# Substitutions in an antibody Fv directed at a chlamydial Trp repressor homolog

A glutamate in a short loop between helices marks this site on the Trp operon repressor homolog of Chlamydia trachomatis serovar D. Every structure and outcome described here is computed, and none comes from a binding experiment.

Target sequence: MKNQEESGWQAFLTLCSKMQKEKFLQDLFSLFLSFSERKDVASRYHIIRALLEGELTQREIAEKYGVSIAQITRGSNALKGLDPQFKEFLQKEI

Starting Fv: VH: QVQLVQSGAEVKKPGASVKVSCKAFGYTFTKHVIHWVRQAPGQGLEWVGWIRPSNGKTRYAQKFQGRVTMTRDTSISTAYMELSRLRSDDTAVYYCARLDPRYGFGIGSWGQGTMVTVSS VL: DIQMTQSPSSVSASVGDRVTIACQASQYILGFLNWYQQRPGKAPQLLIYKASTLHSGVPSRFSGSGSGTDFTLTINSLQPEDFATYYCQQDDSSSLTFGGGTKLEIK

The two are predicted to dock like this:
């Protein structure tokens, strides 16, 4: 089970890397994510951007976006584990 | 009553620097982000950047990167914006403005504005 | 950066008229869109936040609507004090951007 999950995940990442157009990414994620999963990804995006911007406190982020402190903590912990070079790239792009 | 009181009008030569102050009254200065927004004569509003007074963290509009510095002095509840290497097109009214969580994290309070004129 | 396109740039209207001002974002935003009124020689004042919520003390003849990329400010039954410049502003990201403004003039 663990090896199968990792294999599927790596195959999915490889497929994502082959997308040459934004429309292809839209269609791909429509196929692989439920509506609920897309909503969770969108919420995570807003949390990550707000954390990287640094304007708002975590409590303010929760109030502004209507998300739980648990969701924000997960985003904050994920950012702590990021490769510093990727984090710098993400701060420019997001 | 929240009030932001800015320093007076300034006249500068091209190449000089200007430092505008914004003193806060009627609230806990360190609890609210301060944005800076400018308006050239007859023109629209242009965002310059923000500072969070509790930790001094800043973010600047790309147009001003390298020329603007925002600071604060929490002991006197005052935010500052310094713009260097002034050009004639920096002539504008400069506003400080307070982020307000109660109003959807919009700007609820503005300073009176500081006219900065850059002329030879 | 999220660009805000505001239209029209100016409008002439009479007291009692209904005026609609449009604001379009360059990408989808979560409705953190604010409207400001600015009288000549004065600082802007918050009118509407979160697209449709009236700020305290704002008369009910003002209303805001919209979502995604398209937003509007409507003024019903214009009053003499409503002749001013109006700005939309996105607050979805901390890097604020303003529309170009709409000057509302008396006809």
């Amino acid at each position: 089970m663990k090896n199968q999950e990792e294999s599927g995940w790596q195959a999915f990442l490889t497929l994502c890397s082959k997308m040459q157009k934004e429309k292809f990414l839209q269609d791909l994620f429509s196929l692989f994510l439920s509506f609920s999963e897309r909503k969770d990804v969108a919420s995570r995006y807003h949390i990550i951007r707000a954390l990287l911007e640094g304007e708002l406190t975590q409590r303010e982020i929760a109030e502004k976006y209507g998300v739980s402190i648990a969701q924000i903590t997960r985003g904050s912990n994920a950012l702590k584990g990021l490769d510093p070079q990727f984090k710098e790239f993400l701060q420019k792009e997001i | 009553q929240v009030q932001l009181v800015q320093s007076g009008a300034e006249v500068k030569k091209p190449g000089a620097s200007v430092k505008v102050s914004c003193k806060a009254f009627g609230y806990t200065f360190t609890k609210h982000v301060i944005h800076w927004v400018r308006q050239a004569p007859g023109q629209g509003l242009e965002w310059v950047g923000w500072i969070r007074p509790s930790n001094g963290k800043t973010r600047y509009a790309q147009k001003f990167q390298g020329r603007v510095t925002m600071t604060r002095d929490t002991s006197i509840s005052t935010a500052y914006m310094e713009l260097s290497r002034l050009r004639s097109d920096d002539t504008a009214v400069y506003y400080c403005a307070r982020l307000d969580p109660r109003y959807g994290f919009g700007i609820g309070s503005w300073g009176q504005g500081t006219m900065v004129t850059v002329s030879s | 950066d999220i660009q805000m396109t505001q239209s029209p740039s100016s409008v002439s209207a009479s007291v009692g008229d209904r005026v609609t001002i449009a604001c379009q974002a360059s990408q989808y935003i979560l409705g953190f869109l604010n409207w400001y009124q600015q009288r000549p020689g004065k600082a802007p004042q918050l009118l509407i936040y979160k697209a449709s919520t009236l700020h305290s003390g704002v008369p009910s003849r003002f209303s805001g609507s919209g979502s995604g990329t398209d937003f509007t400010l409507t003024i019903n039954s214009l009053q003499p004090e409503d002749f001013a410049t109006y700005y939309c502003q996105q607050d979805d990201s901390s890097s604020l951007t303003f529309g170009g403004g709409t000057k509302l003039e008396i006809k």

Numbering runs sequentially along each chain, and residues with no chain label belong to the target. The loop glutamate, Glu55, initially meets heavy-chain Val33, His35, Trp50 and Arg52. Heavy-chain Phe105 rests against Leu56, Glu60, Glu63 and Lys64, while the light chain reaches His46, Arg49, Glu53, Glu55, Lys64 and Tyr65. Each mutant is built on the baseline, the best design so far, and compared with it.

## Heavy-chain H35K and light-chain D92Q

Heavy-chain H35K with light-chain D92Q is predicted to improve binding slightly and becomes the baseline. In CDR-H1, lysine turns a hydrogen bond with Glu55 into a salt bridge. In CDR-L3, glutamine gives up a salt bridge and backbone hydrogen bond to Arg49 but keeps the backbone bond to Tyr65. Either substitution could account for the gain.

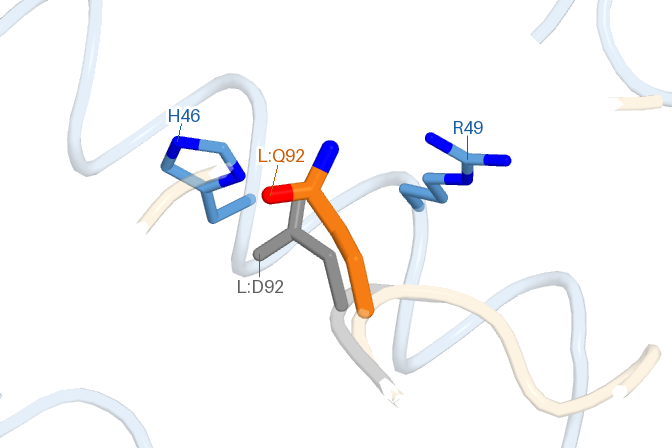
Light-chain D92Q near His46 and Arg49, with the old side chain gray, the new one orange and target residues blue. Here and below, any dashes link polar atoms that lie close in one sampled model; a bond that most other predictions lack is treated as absent in the text.

## Heavy-chain L99I and light-chain Q92T and S94R

Combining heavy-chain L99I with light-chain Q92T and S94R is predicted to impair binding, so the baseline stands. The CDR-H3 isoleucine, like leucine, only grazes Glu55 and Leu56, and the threonine backbone bonds to Arg49 instead of Tyr65. Arginine abandons serine's contacts with Glu53 and Glu55 for the backbone of Gln91, Lys92 and Ile94. It also approaches Arg49, where charge repulsion may outweigh the new bonds.

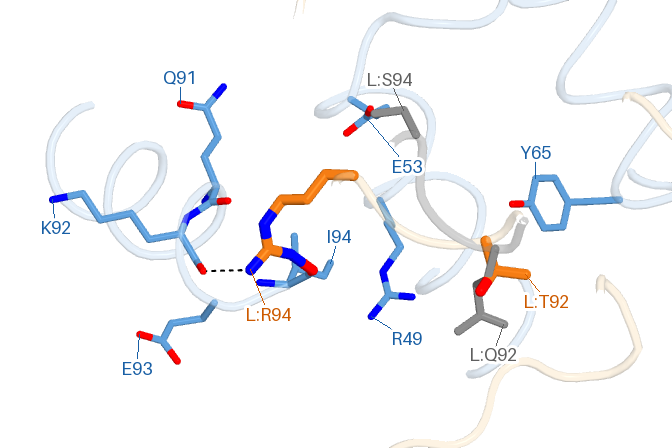
Light-chain S94R and Q92T with Arg49, Glu53, Tyr65 and Gln91 through Ile94, the old binder overlaid on the new pose.

## Light-chain L30M

Light-chain L30M leaves predicted binding essentially unchanged and is not retained. Methionine, another flexible nonpolar residue, reproduces leucine's CDR-L1 contacts with His46 and Tyr65.

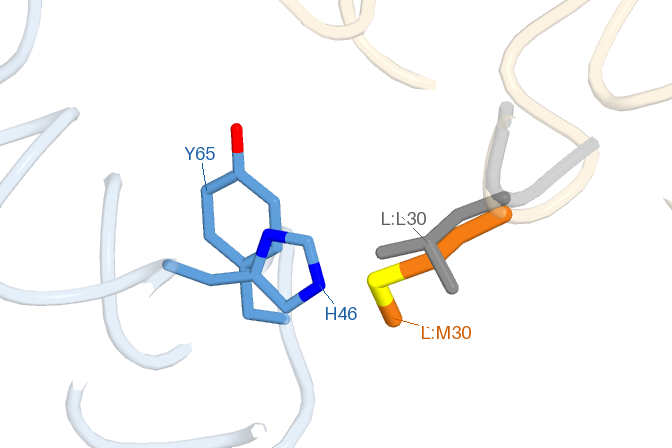
Light-chain L30M beside His46 and Tyr65.

## Light-chain L30F and S93L

The light-chain L30F and S93L mutant roughly matches the baseline in silico and is set aside. Phenylalanine keeps the His46 contact but loses Tyr65, while the new CDR-L3 leucine lies against Arg49, which serine hardly reaches. These small changes may offset each other.

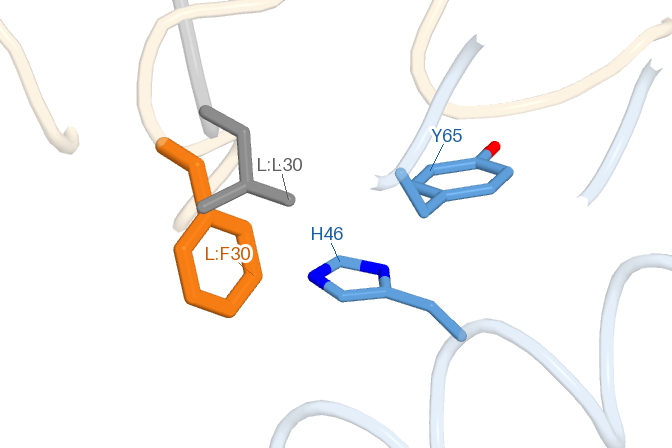
Light-chain L30F beside His46 and Tyr65.

## Light-chain D91N, Q92L and S93T

Together, light-chain D91N, Q92L and S93T are predicted to stabilize the complex, and all enter the baseline. Asparagine preserves the backbone hydrogen bond to Lys64. Leucine keeps the backbone bond to Tyr65 and restores that to Arg49, against which threonine now rests. Light-chain Ser94 gains a hydrogen bond to Glu53, although light-chain Leu30 slips from His46 and Tyr65. A better seated CDR-L3 is a plausible explanation, but no single substitution can be credited.

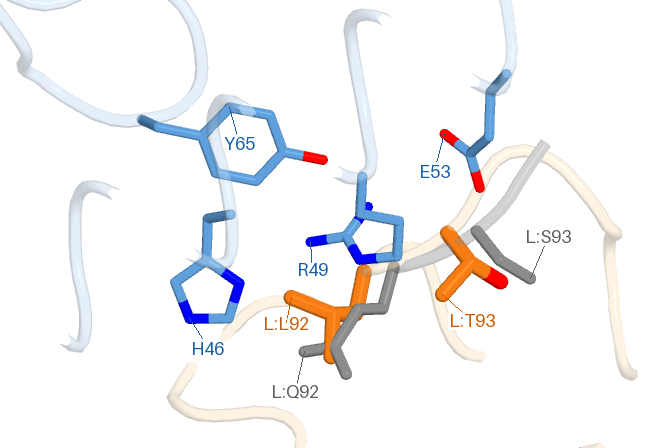
Light-chain Q92L and S93T among His46, Arg49, Glu53 and Tyr65.

## Heavy-chain K57N and light-chain L30M

With heavy-chain K57N and light-chain L30M, the Fv is predicted to bind slightly better, and both are carried forward. The CDR-H2 asparagine hydrogen-bonds to the backbone of Gly54, where lysine merely leans, and methionine firms up a marginal His46 contact. Because L30M alone is neutral on an earlier baseline, the asparagine is the likelier contributor, though it is not tested separately.

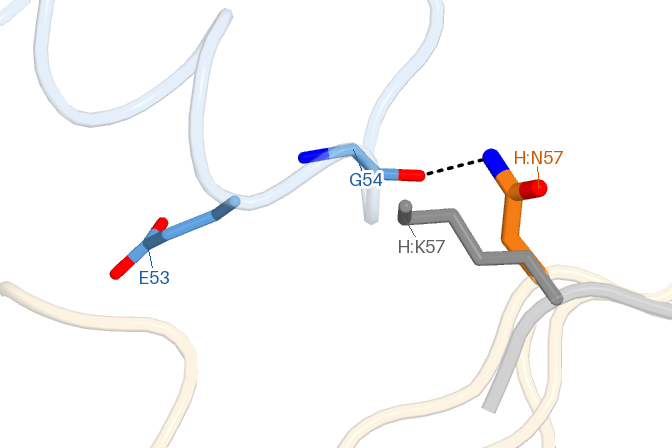
Heavy-chain K57N next to Glu53 and Gly54.

## Light-chain N91W and L92W

Light-chain N91W and L92W are predicted to destabilize the complex severely and are discarded. The backbone hydrogen bonds survive, and both tryptophans add contact with Lys64. However, heavy-chain Phe105 loses Glu63 and light-chain Met30 loses His46. Adjacent bulky rings may disturb the surrounding fit, but the contacts do not explain so large a penalty.

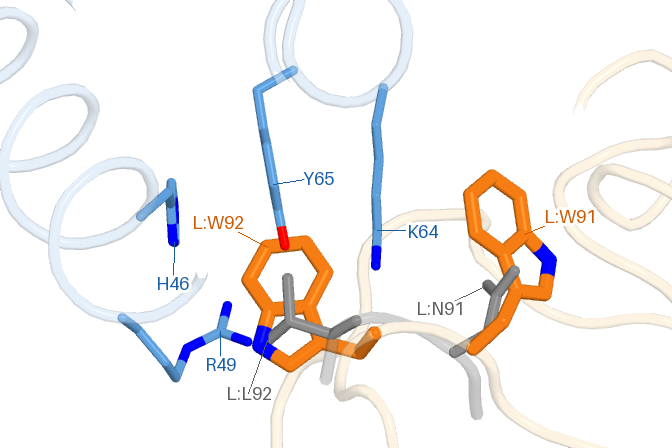
Light-chain N91W and L92W with His46, Arg49, Lys64 and Tyr65.

## Heavy-chain W50K and R52N

The heavy-chain W50K and R52N mutant underperforms by a wide margin in silico and is dropped. In CDR-H2, tryptophan spreads across Glu53, Gly54 and Glu55, whereas lysine offers only a hydrogen bond to the Glu53 backbone. Asparagine bonds to the Gly54 backbone but forfeits arginine's Glu60 salt bridge and its bond to the Glu55 backbone. The new polar contacts apparently cannot replace a broad ring and a charge pair.

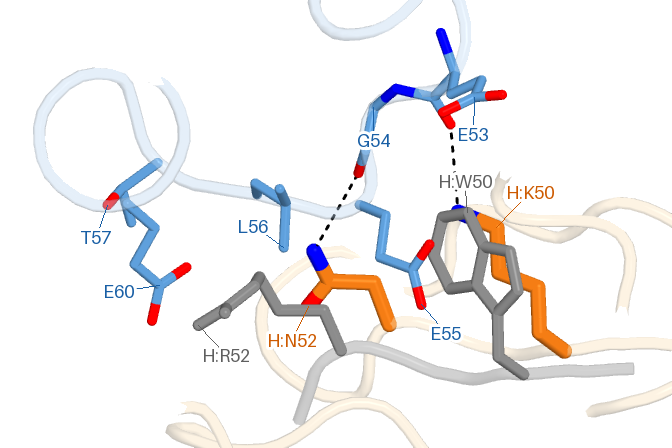
Heavy-chain W50K and R52N facing Glu53 through Thr57 and Glu60.

## Heavy-chain N57Y and F105Q and light-chain S94Y

Much worse binding is predicted for heavy-chain N57Y and F105Q with light-chain S94Y, and none is kept. The tyrosines still touch the target but lose the hydrogen bonds of their smaller predecessors, to Gly54 and Glu53 respectively. In CDR-H3, glutamine loses Glu63 and puts a polar amide where a ring lay against Leu56. Any of these changes may contribute.

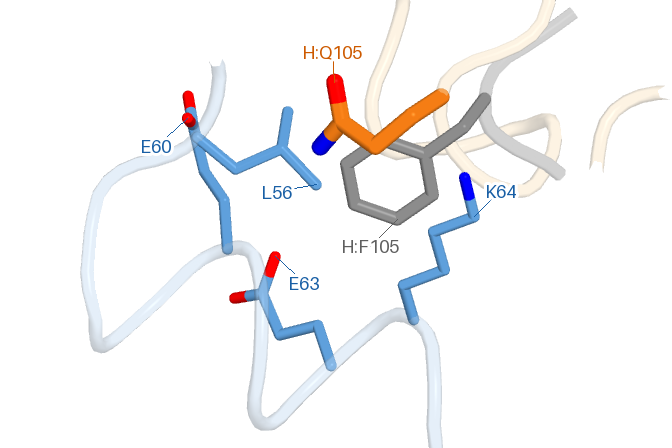
Heavy-chain F105Q with Leu56, Glu60, Glu63 and Lys64.

## Light-chain L92E and T93S

Light-chain L92E with T93S is predicted to impair binding, leaving the baseline in place. Glutamate retains the backbone bonds and adds a salt bridge to Arg49 and a hydrogen bond to His46. Serine, however, largely withdraws from Arg49, and light-chain Ser94 loses a hydrogen bond to Glu53. Nonpolar contact may be worth more here than a charge pair, which must shed water to form.

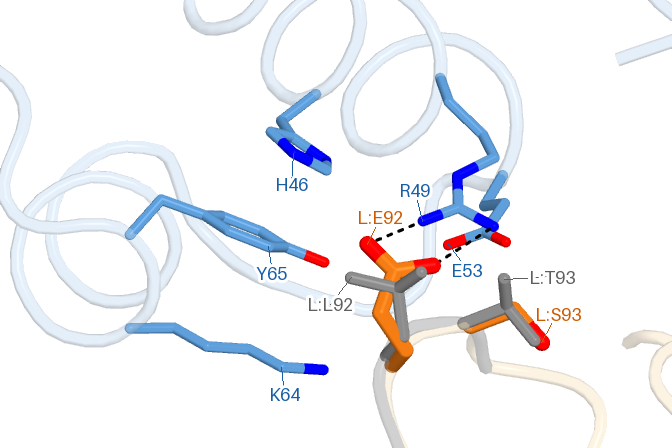
Light-chain L92E and T93S with His46, Arg49, Glu53, Lys64 and Tyr65.

## Heavy-chain W50R and F105Q

Heavy-chain W50R and F105Q are predicted to destabilize the complex greatly and are not adopted. Arginine touches Glu55 and bonds to the backbone of Glu53 and Gly54, while heavy-chain Asn57 loses its own Gly54 bond. Glutamine reaches Leu56 and Lys64 but no longer Glu60 or Glu63. Although this surface is acidic, it seems to prefer aromatic cover at one or both positions.

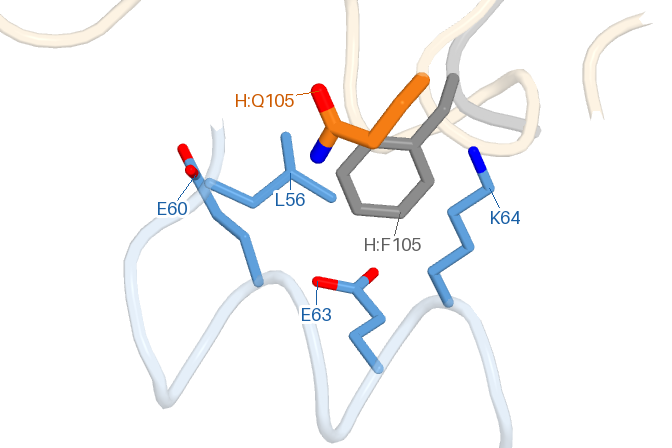
Heavy-chain F105Q alongside Leu56, Glu60, Glu63 and Lys64.

## Heavy-chain K35H and light-chain T93K

Predicted binding hardly moves with heavy-chain K35H and light-chain T93K, so the baseline stays. Histidine returns the Glu55 salt bridge to a hydrogen bond. The light-chain lysine maintains contact with Arg49 and bonds to the Ile94 backbone. Either both substitutions are tolerated or their effects cancel.

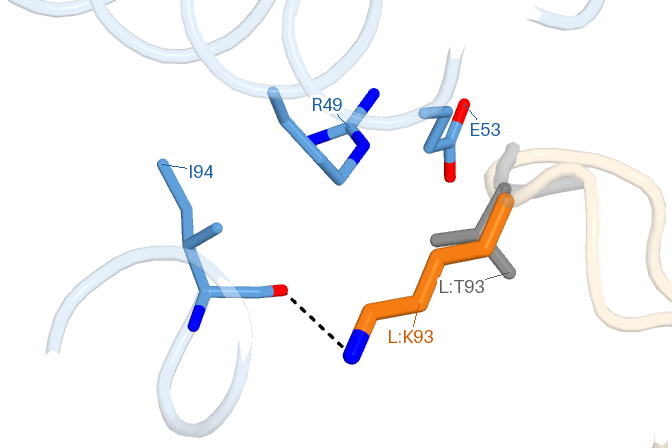
Light-chain T93K with Arg49, Glu53 and Ile94.

## Heavy-chain P101Y

Heavy-chain P101Y performs about as well as the baseline in silico and is not carried forward. The CDR-H3 proline skims Glu60 and Glu63, and tyrosine's fuller contact with Glu63 brings no evident benefit.

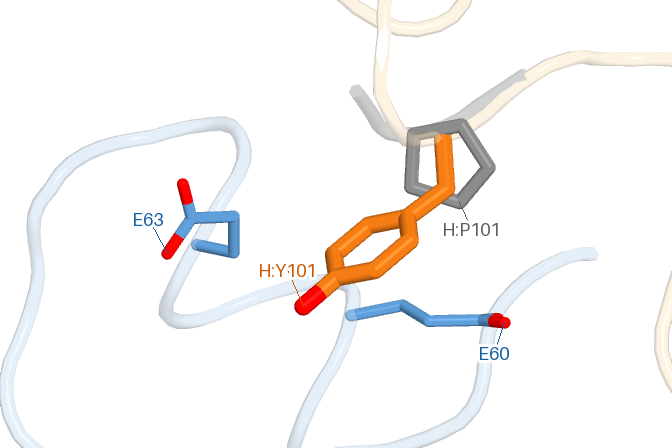
Heavy-chain P101Y near Glu60 and Glu63.

## Heavy-chain R52H

The heavy-chain R52H mutant is predicted to bind worse and is rejected. Histidine, shorter and mostly uncharged, only brushes Glu55, losing the bond to its backbone and the Glu60 salt bridge. Heavy-chain Asn57 also loses its Gly54 bond. This isolated substitution suggests that arginine's reach and charge matter.

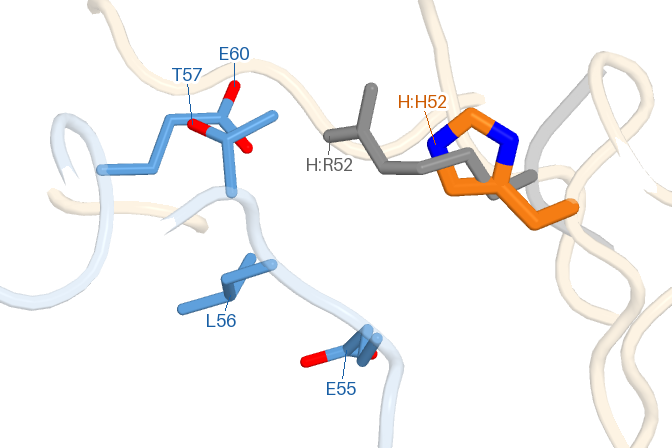
Heavy-chain R52H with Glu55, Leu56, Thr57 and Glu60.

## Light-chain T93W

Light-chain T93W outperforms the baseline in silico and replaces it. Where threonine meets only Arg49, tryptophan extends across Tyr45, His46 and Arg49 and hydrogen-bonds to His46. Heavy-chain Arg59 also engages Ile94, while light-chain Met30 releases His46 and a backbone bond of light-chain Leu92 shifts from Arg49 to Lys64. The indole probably suits this helix face by combining a wide surface with a hydrogen-bond donor.

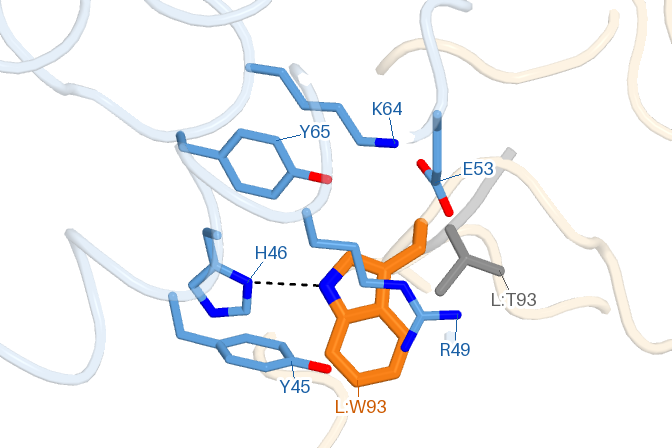
Light-chain T93W with Tyr45, His46, Arg49, Glu53, Lys64 and Tyr65.

## Heavy-chain S54Y and L99K and light-chain W93F

Heavy-chain S54Y and L99K with light-chain W93F are predicted to impair binding and are not retained. The CDR-H2 tyrosine, like serine, makes no lasting contact. Lysine forms salt bridges to Glu55 and Glu60, but heavy-chain Arg52 loses its own to Glu60, perhaps through competition. Phenylalanine covers Tyr45 and Arg49 yet loses His46. The penalty could arise in either chain.

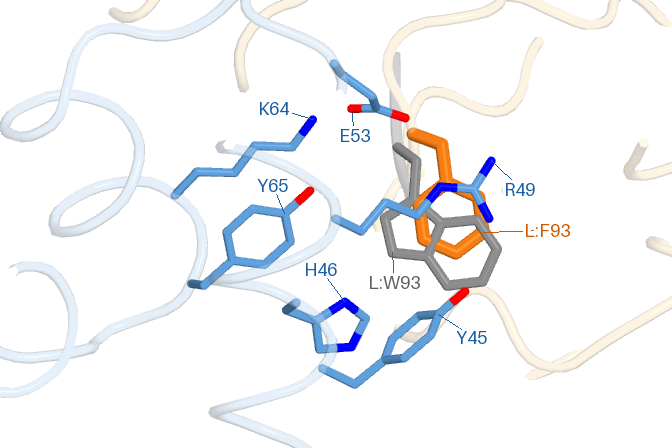
Light-chain W93F with Tyr45, His46, Arg49, Glu53, Lys64 and Tyr65.

## Heavy-chain H35K and K57N with light-chain L30M, D91N, D92L and S93W

The best design overall is the light-chain T93W mutant, which carries these net substitutions. It is predicted to bind far better than the starting Fv, through a confidently modelled interface.

Final Fv: VH: QVQLVQSGAEVKKPGASVKVSCKAFGYTFTKHVIKWVRQAPGQGLEWVGWIRPSNGNTRYAQKFQGRVTMTRDTSISTAYMELSRLRSDDTAVYYCARLDPRYGFGIGSWGQGTMVTVSS VL: DIQMTQSPSSVSASVGDRVTIACQASQYIMGFLNWYQQRPGKAPQLLIYKASTLHSGVPSRFSGSGSGTDFTLTINSLQPEDFATYYCQQNLWSSLTFGGGTKLEIK

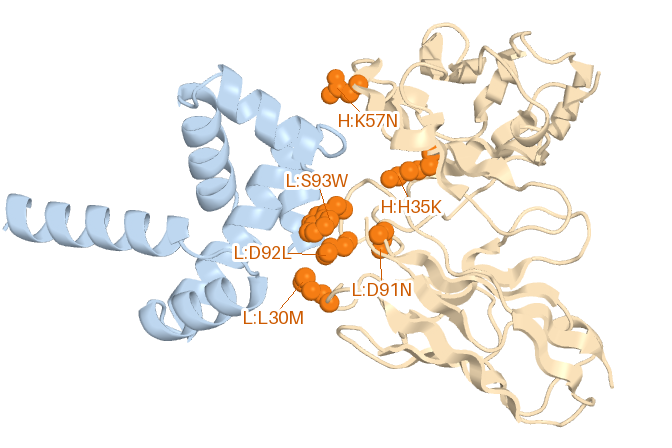
The final complex, with the target pale blue, the binder pale orange and side chains that differ from the start as orange spheres.

The predictions favor aromatic cover across this site: heavy-chain Trp50 over Glu53 to Glu55, heavy-chain Phe105 over Leu56 and the following helix, and light-chain Trp93 over Tyr45, His46 and Arg49. Light-chain Phe32, never varied, covers Lys64 and Tyr65. A long cation at heavy-chain 52 is favored for reaching Glu60, whereas Glu55 appears to accept lysine or histidine at heavy-chain 35. Small hydrogen-bonding residues seem to suit heavy-chain 57 and light-chain 94, and moderate, uncharged ones suit light-chain 91 and 92, which bond through their backbones.

On evidence mostly from combined substitutions, the predictions disfavor polar replacements for the heavy-chain aromatics, paired tryptophans at light-chain 91 and 92, arginine at light-chain 94 near Arg49, and new salt bridges gained at the expense of established contacts.